The target is phosphoenolpyruvate--glycerone phosphotransferase from Thermoprotei.

Target sequence: MVGIVIISHSKKLAEGVKELVEQMVKGDVKIEAVGGVAVDPNALGTDPIRVKEAIMKVMDEQGVLILGDFGSAILSARVALNMIPPEIRSKIAIANAPLVEGAFVAAVEASTGENLETVKKAAEEARNLRKL

Starting minibinder sequence: NKDKMFSAKEISKLIKKIKKESKINPEVRKLYYQVDYLIQRYAGKGLDSEEYIRKVSKLLNEFIREINQ

Predicted structure:
Amino acid sequence: MVGIVIISHSKKLAEGVKELVEQMVKGDVKIEAVGGVAVDPNALGTDPIRVKEAIMKVMDEQGVLILGDFGSAILSARVALNMIPPEIRSKIAIANAPLVEGAFVAAVEASTGENLETVKKAAEEARNLRKL
Amino acid sequence: NKDKMFSAKEISKLIKKIKKESKINPEVRKLYYQVDYLIQRYAGKGLDSEEYIRKVSKLLNEFIREINQ
């Protein structure tokens, strides 16, 4: 199963997205939320060490998909990947997707047993989900 | 115990059942959100594609297990 890491500059936002998805998706999909900085978790930012810890927490047979709110949150994910051995790093992907819709879609596809590349592509296609 | 691959007709009947049960069972409601997403994603391709039937069948087997607990 694919594990999911949600990164936001805001800890509350990342946790809120995780909670929303867990209430909308049945299954044992592992989801971790990461946000803020270690010295002041109420301040906006990201912490690559906490991102690495979250990746390792949700790592499963099919790997890990990372979603973020802004490109600078994704930079912290890239720093975290450099701390991870290459053989494990190959099981980690970063989605270019809207955070909320992408996280929900990723969790649905992971819950049906899809592989990492399929889950990533579906999450990225969430930009096409209509609201109107 | 063995998961079933449902026909399109069986899926249509089960979707009516899961929708009804979702109003009173929070765990079934989760499965209904997931099924509703799949219907939306595959509506333009026709609701008889192998991908759609496979994914929806997995969720509907979980629904059957949930109501039989």

None of these binders has been made or tested, so every structure and every effect on binding is a prediction.

## Variant 1: Q34F, Y37M, R41Q

With Q34F, Y37M and R41Q in its second helix, the binder is predicted to bind far worse than the starting design. Originally, Q34 hydrogen-bonds to the target's S111 and K26 backbone. Y37 covers the target's hydrophobic F104, V105 and V108 while hydrogen-bonding to E109, and R41 forms salt bridges with target E109 and E125.

The variant cannot be placed reliably, so its contacts are unknown. Losing an amide, a tyrosine ring and a positive charge plausibly undoes this network, but no single replacement can be blamed. The starting sequence remains the working design, on which the next variant is built.

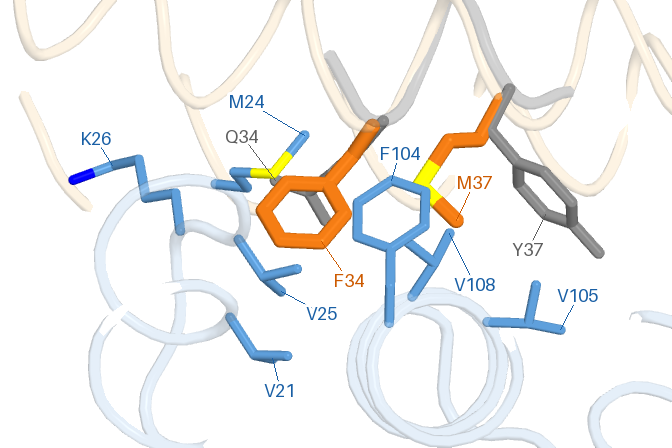
Q34F and Y37M laid onto the earlier design's pose, with old side chains in gray, new ones in orange and target residues, including V25, K26, F104 and V108, in blue. Dashes in these pictures mark polar contacts in a single prediction; some don't hold up in repeat predictions, and the text doesn't count them.

## Variant 2: R54K

R54K, in the third helix, is predicted to bind worse. Arginine forms a salt bridge with target E114, whereas lysine finds no lasting partner. Binder K55 picks up a bridge to E114, but both it and L59 lose contact with target T112. The charge is unchanged, which suggests that arginine's longer reach or broader charged tip matters here.

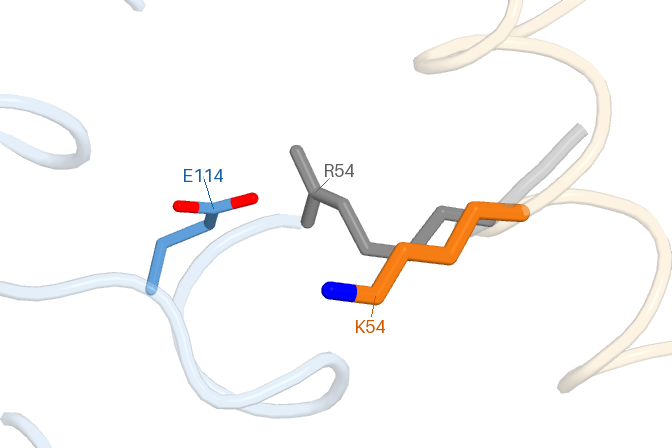
R54K beside target E114.

## Variant 3: E27K, K55R, E62L

Combining E27K, K55R and E62L worsens predicted binding. In the working design, E27 pairs with target K26, K55 pairs with target E109, and E62 has no stable contact. The variant's position on the target is uncertain. A lysine at 27 could repel target K26, and arginine may fit poorly at 55, but the combination cannot separate these possibilities.

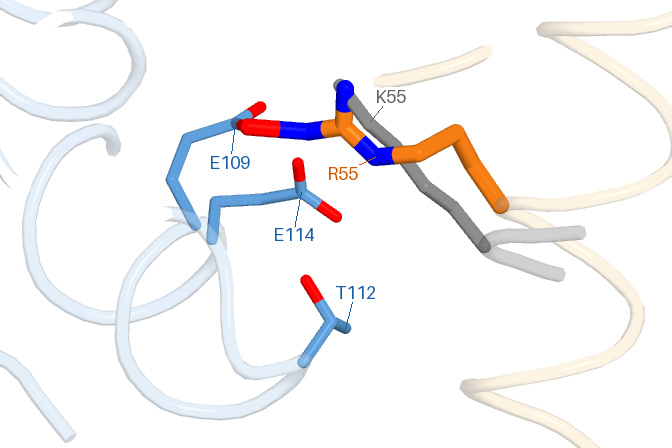
K55R with target E109, T112 and E114.

## Variant 4: K30R

The K30R variant is expected to bind worse. Binder K30, on the second helix, lies along target residues Q23 to K26, where a helix runs into a loop, and donates a hydrogen bond to the backbone of target E22. No dependable arrangement emerges with arginine. Its bulkier tip may not suit a site that accommodates a slender lysine.

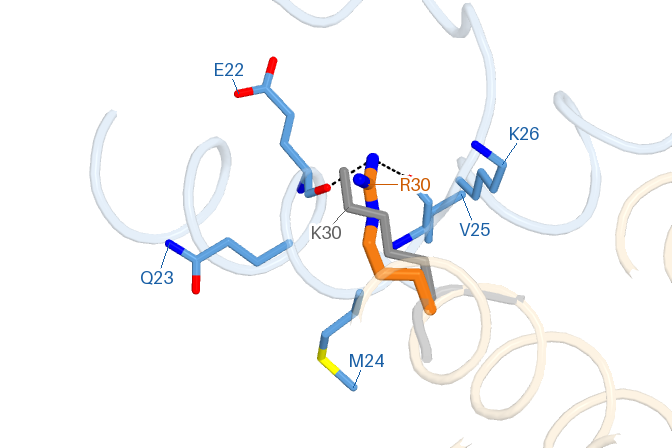
K30R alongside target residues E22 to K26.

## Variant 5: Y33D

Y33D leaves the binder predicted to bind worse. Both tyrosine and aspartate touch target M24 from the second helix, but the surrounding contacts shift. Binder K30 loses its hydrogen bond to target E22 and its contact with V25, and binder L31 parts from target K26. New contacts from binder Y37 and Q40 to target L129 apparently do not compensate. A short, charged side chain is probably a poor substitute for a ring next to methionine.

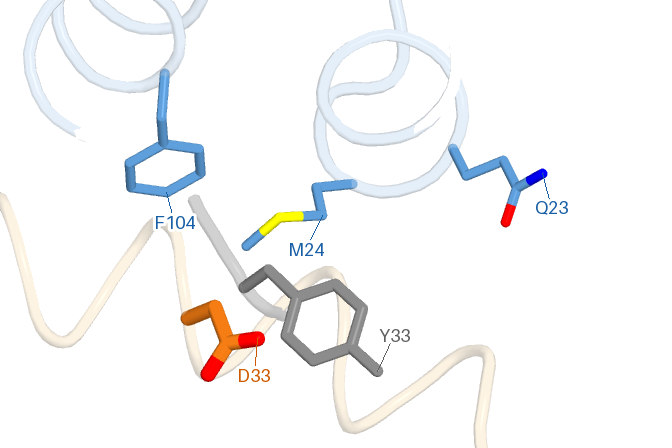
Y33D near target Q23, M24 and F104.

## Variant 6: K30E, Q34F, K55R

Together, K30E, Q34F and K55R make predicted binding far worse, and the model gives no trustworthy placement. Glutamate cannot donate K30's hydrogen bond to the target's E22 backbone, and phenylalanine cannot reproduce Q34's bonds to target K26 and S111. Both variants containing Q34F fare very badly, which casts suspicion on it, although it is never tried alone.

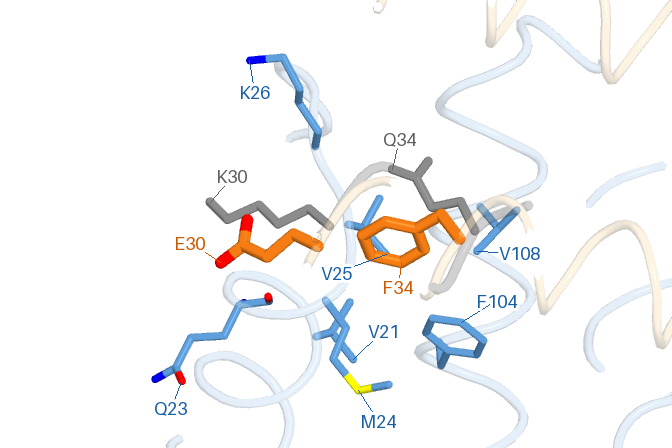
Q34F and K30E laid onto the earlier design's pose, near target residues including M24, V25, K26 and V108.

## Variant 7: E27D, K58H, E62Q

The variant with E27D, K58H and E62Q is predicted to bind about as well as the working design. D27 preserves the salt bridge to target K26. H58 rests against target T112 as lysine does, but its hydrogen bond goes to the backbone of S111 instead of T112. Q62 only grazes target S111. Similar interactions seem to stand in for the old ones, and none of these replacements is kept.

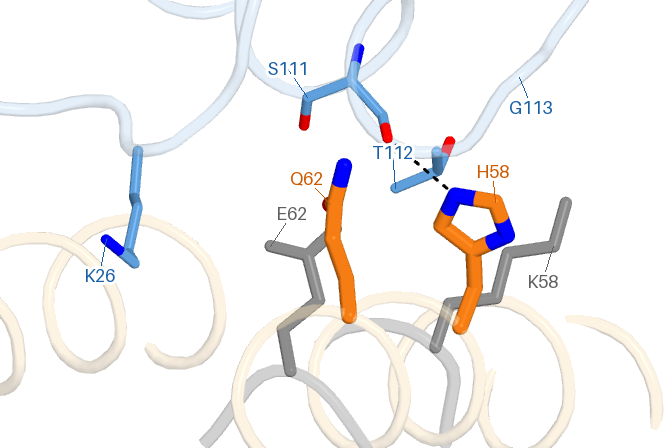
K58H and E62Q with target K26, S111, T112 and G113.

## Variant 8: L59A

L59A is predicted to bind far worse. Leucine on the third helix sits against target T112, and with alanine the binder has no well-defined position. The penalty is large for such a modest contact. Leucine may fill space that alanine leaves empty, and it may also support the binder's own helices.

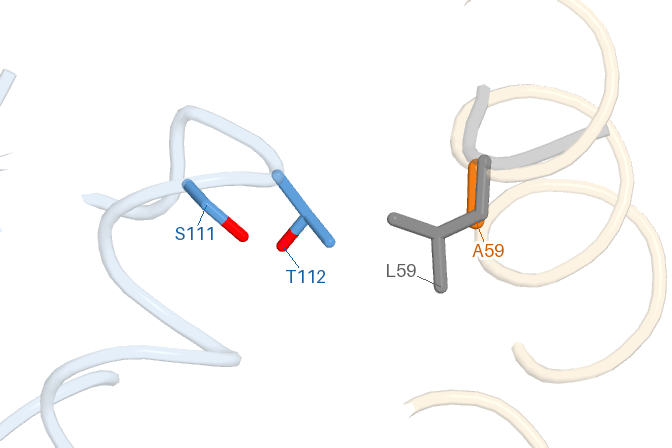
L59A opposite target S111 and T112.

## Variant 9: E66A

Predicted binding is worse with E66A. This glutamate, near the end of the third helix, forms a salt bridge with target K26, while alanine makes no persistent contact. Other contacts are unchanged, so the lost charge pair is the likely cause, even with binder E27 still serving the same lysine.

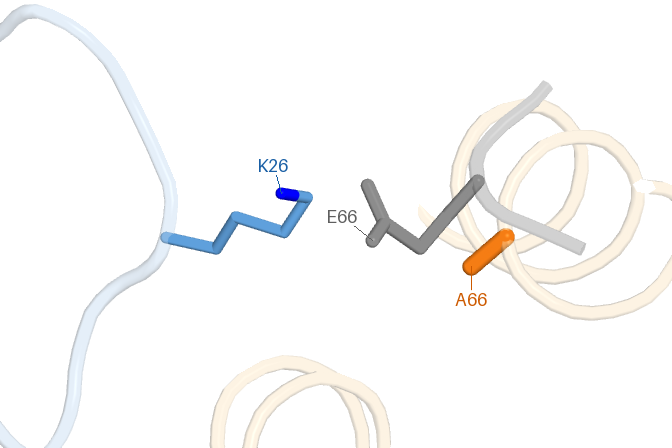
E66A near target K26.

## Variant 10: K30E

On its own, K30E is predicted to bind worse. Lysine's hydrogen bond to the target's E22 backbone is unavailable to glutamate, and the new contacts cannot be assigned reliably. The exposed carbonyls at the end of a helix generally favor a positive neighbor. Since arginine also fares worse, position 30 appears to need lysine's shape as well as its charge.

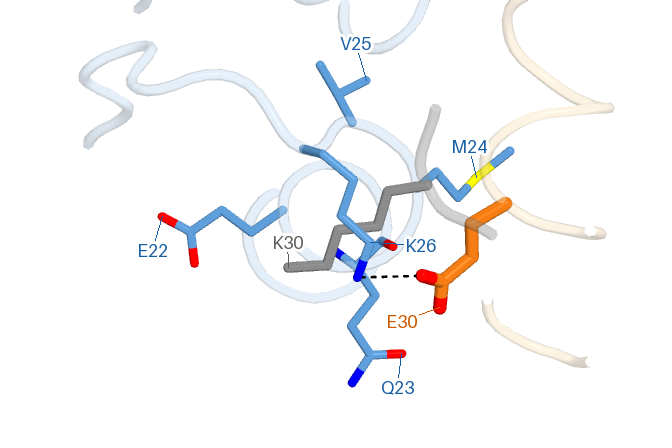
K30E alongside target residues E22 to K26.

## Variant 11: E62R

E62R leaves predicted binding essentially unchanged. Where glutamate has no regular partner, arginine hydrogen-bonds to the target's S111 backbone. Target K26 gains contact with binder Q34 and F63 and loses it with L31. An added hydrogen bond need not be a net gain, perhaps because it replaces bonds to water and restrains a flexible side chain. The working design is still the starting sequence.

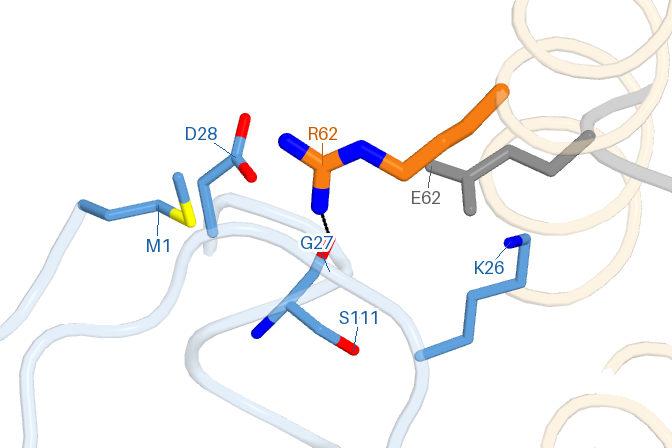
E62R with target residues including K26, G27 and S111.

## Variant 12: E62L

E62L alone is predicted to bind better. Unlike glutamate, leucine brushes target K26, and binder Q34 now also rests against that residue. Lysine has a hydrocarbon stem that can accept nonpolar neighbors, and leucine is a good helix former. Either could contribute, though so light a contact is an incomplete explanation.

E62L joins the working design. Its presence in variant 3 shows how a useful replacement can be hidden in an unfavorable combination.

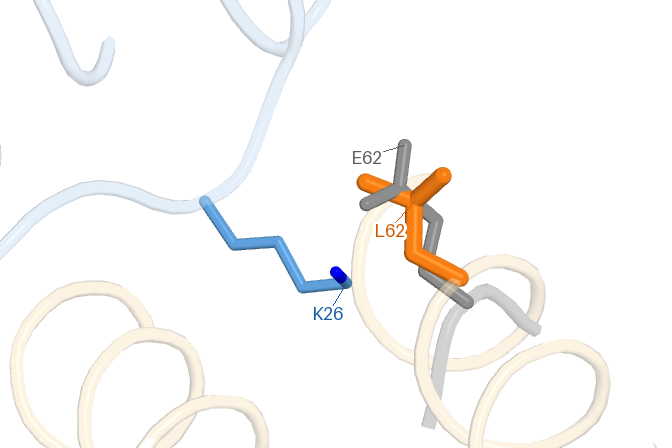
E62L beside target K26.

## Variant 13: Y32K

Adding Y32K gives a design predicted to bind better again. Neither tyrosine nor lysine at this second-helix position keeps in touch with the target, so the contacts do not explain the gain. An effect on the binder's fold or overall charge is possible. The working design now carries Y32K and E62L.

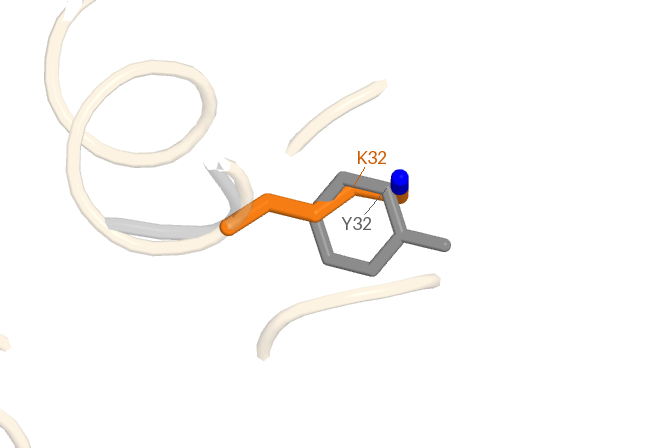
Y32K, with no target residue close enough to be drawn.

## Variant 14: Y33F

Y33F is expected to bind about the same. In the current working design Y33 lies against target M24 and F104, and phenylalanine does likewise. Read alongside Y33D, this suggests that the ring is the useful part and the hydroxyl is dispensable. Tyrosine stays.

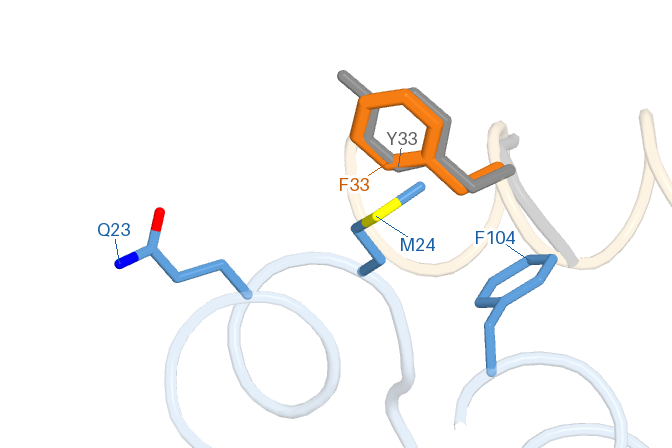
Y33F near target Q23, M24 and F104.

## Variant 15: K55L

With K55L, the binder is predicted to bind far worse. Leucine retains lysine's contacts with target T112 and E114 but cannot form its salt bridge to E109. Packing also loosens between binder L59 and target T112, and between binder Q34 and E66 and target K26. A positive charge probably helps seat the third helix on this acidic patch.

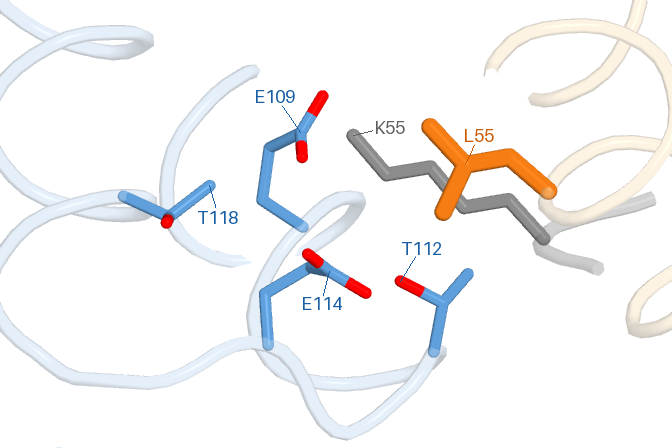
K55L with target E109, T112, E114 and T118.

## Variant 16: L31Q

L31Q makes predicted binding far worse. Leucine and glutamine both touch target K26 from the second helix, and the only other change is a new contact between binder Q40 and target L129. These contacts do not account for the drop. One possibility is that a polar amide is poorly accommodated against the lysine's stem.

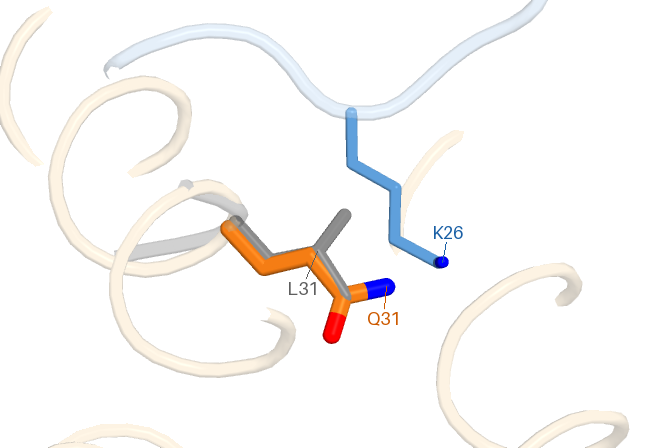
L31Q beside target K26.

## Variant 17: I18V, K20E, L31V

The combination of I18V, K20E and L31V is predicted to bind better. Positions 18 and 20, on the first helix, have no sustained contact with the target before or after. V31 keeps leucine's contact with target K26, and binder L62 now settles against that lysine too. A smaller nonpolar residue at 31 may allow a closer fit, but indirect effects from the first helix cannot be excluded. All three replacements are carried forward.

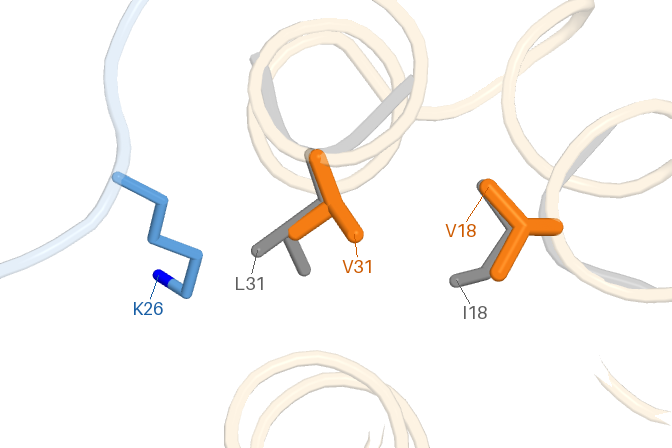
L31V and I18V, with target K26.

## The final design

Variant 17 is the best design overall and is predicted to bind far better than the start, with a confidently modelled interface. It carries I18V, K20E, L31V, Y32K and E62L.

Final sequence: NKDKMFSAKEISKLIKKVKEESKINPEVRKVKYQVDYLIQRYAGKGLDSEEYIRKVSKLLNLFIREINQ

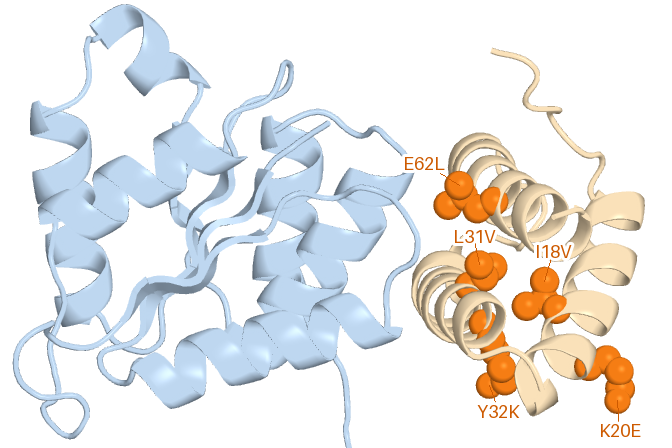
The whole final complex, with the target in pale blue, the binder in pale orange and side chains that differ from the start as orange spheres.

## What this target wants from a binder

The predictions favor surrounding target K26 with both acidic and nonpolar side chains. Binder positions 27 and 66 supply the salt bridges, with aspartate apparently tolerated at 27, while valine or leucine at 31 and leucine at 62 supply the packing.

Along the second helix, they favor lysine at 30 for the target's E22 backbone and an aromatic ring at 33 for target M24 and F104. Binder Q34 and Y37 combine hydrogen bonds with packing around target V108, and R41 pairs with target E109. These three look worth preserving, although they are changed only in combinations.

On the third helix, the preferred residues are arginine at 54 for target E114, lysine at 55 for target E109 and leucine at 59 against target T112. Position 58 appears to accept lysine or histidine as a hydrogen-bond donor to the target's backbone.

The predictions disfavor removing the charge at binder position 55 or 66, shrinking 59 to alanine, and placing glutamine at 31 or aspartate at 33. Even exchanging lysine and arginine is costly at 30 and 54. The predicted gains come from replacements beside target K26 or away from the interface, with the central contacts left in place.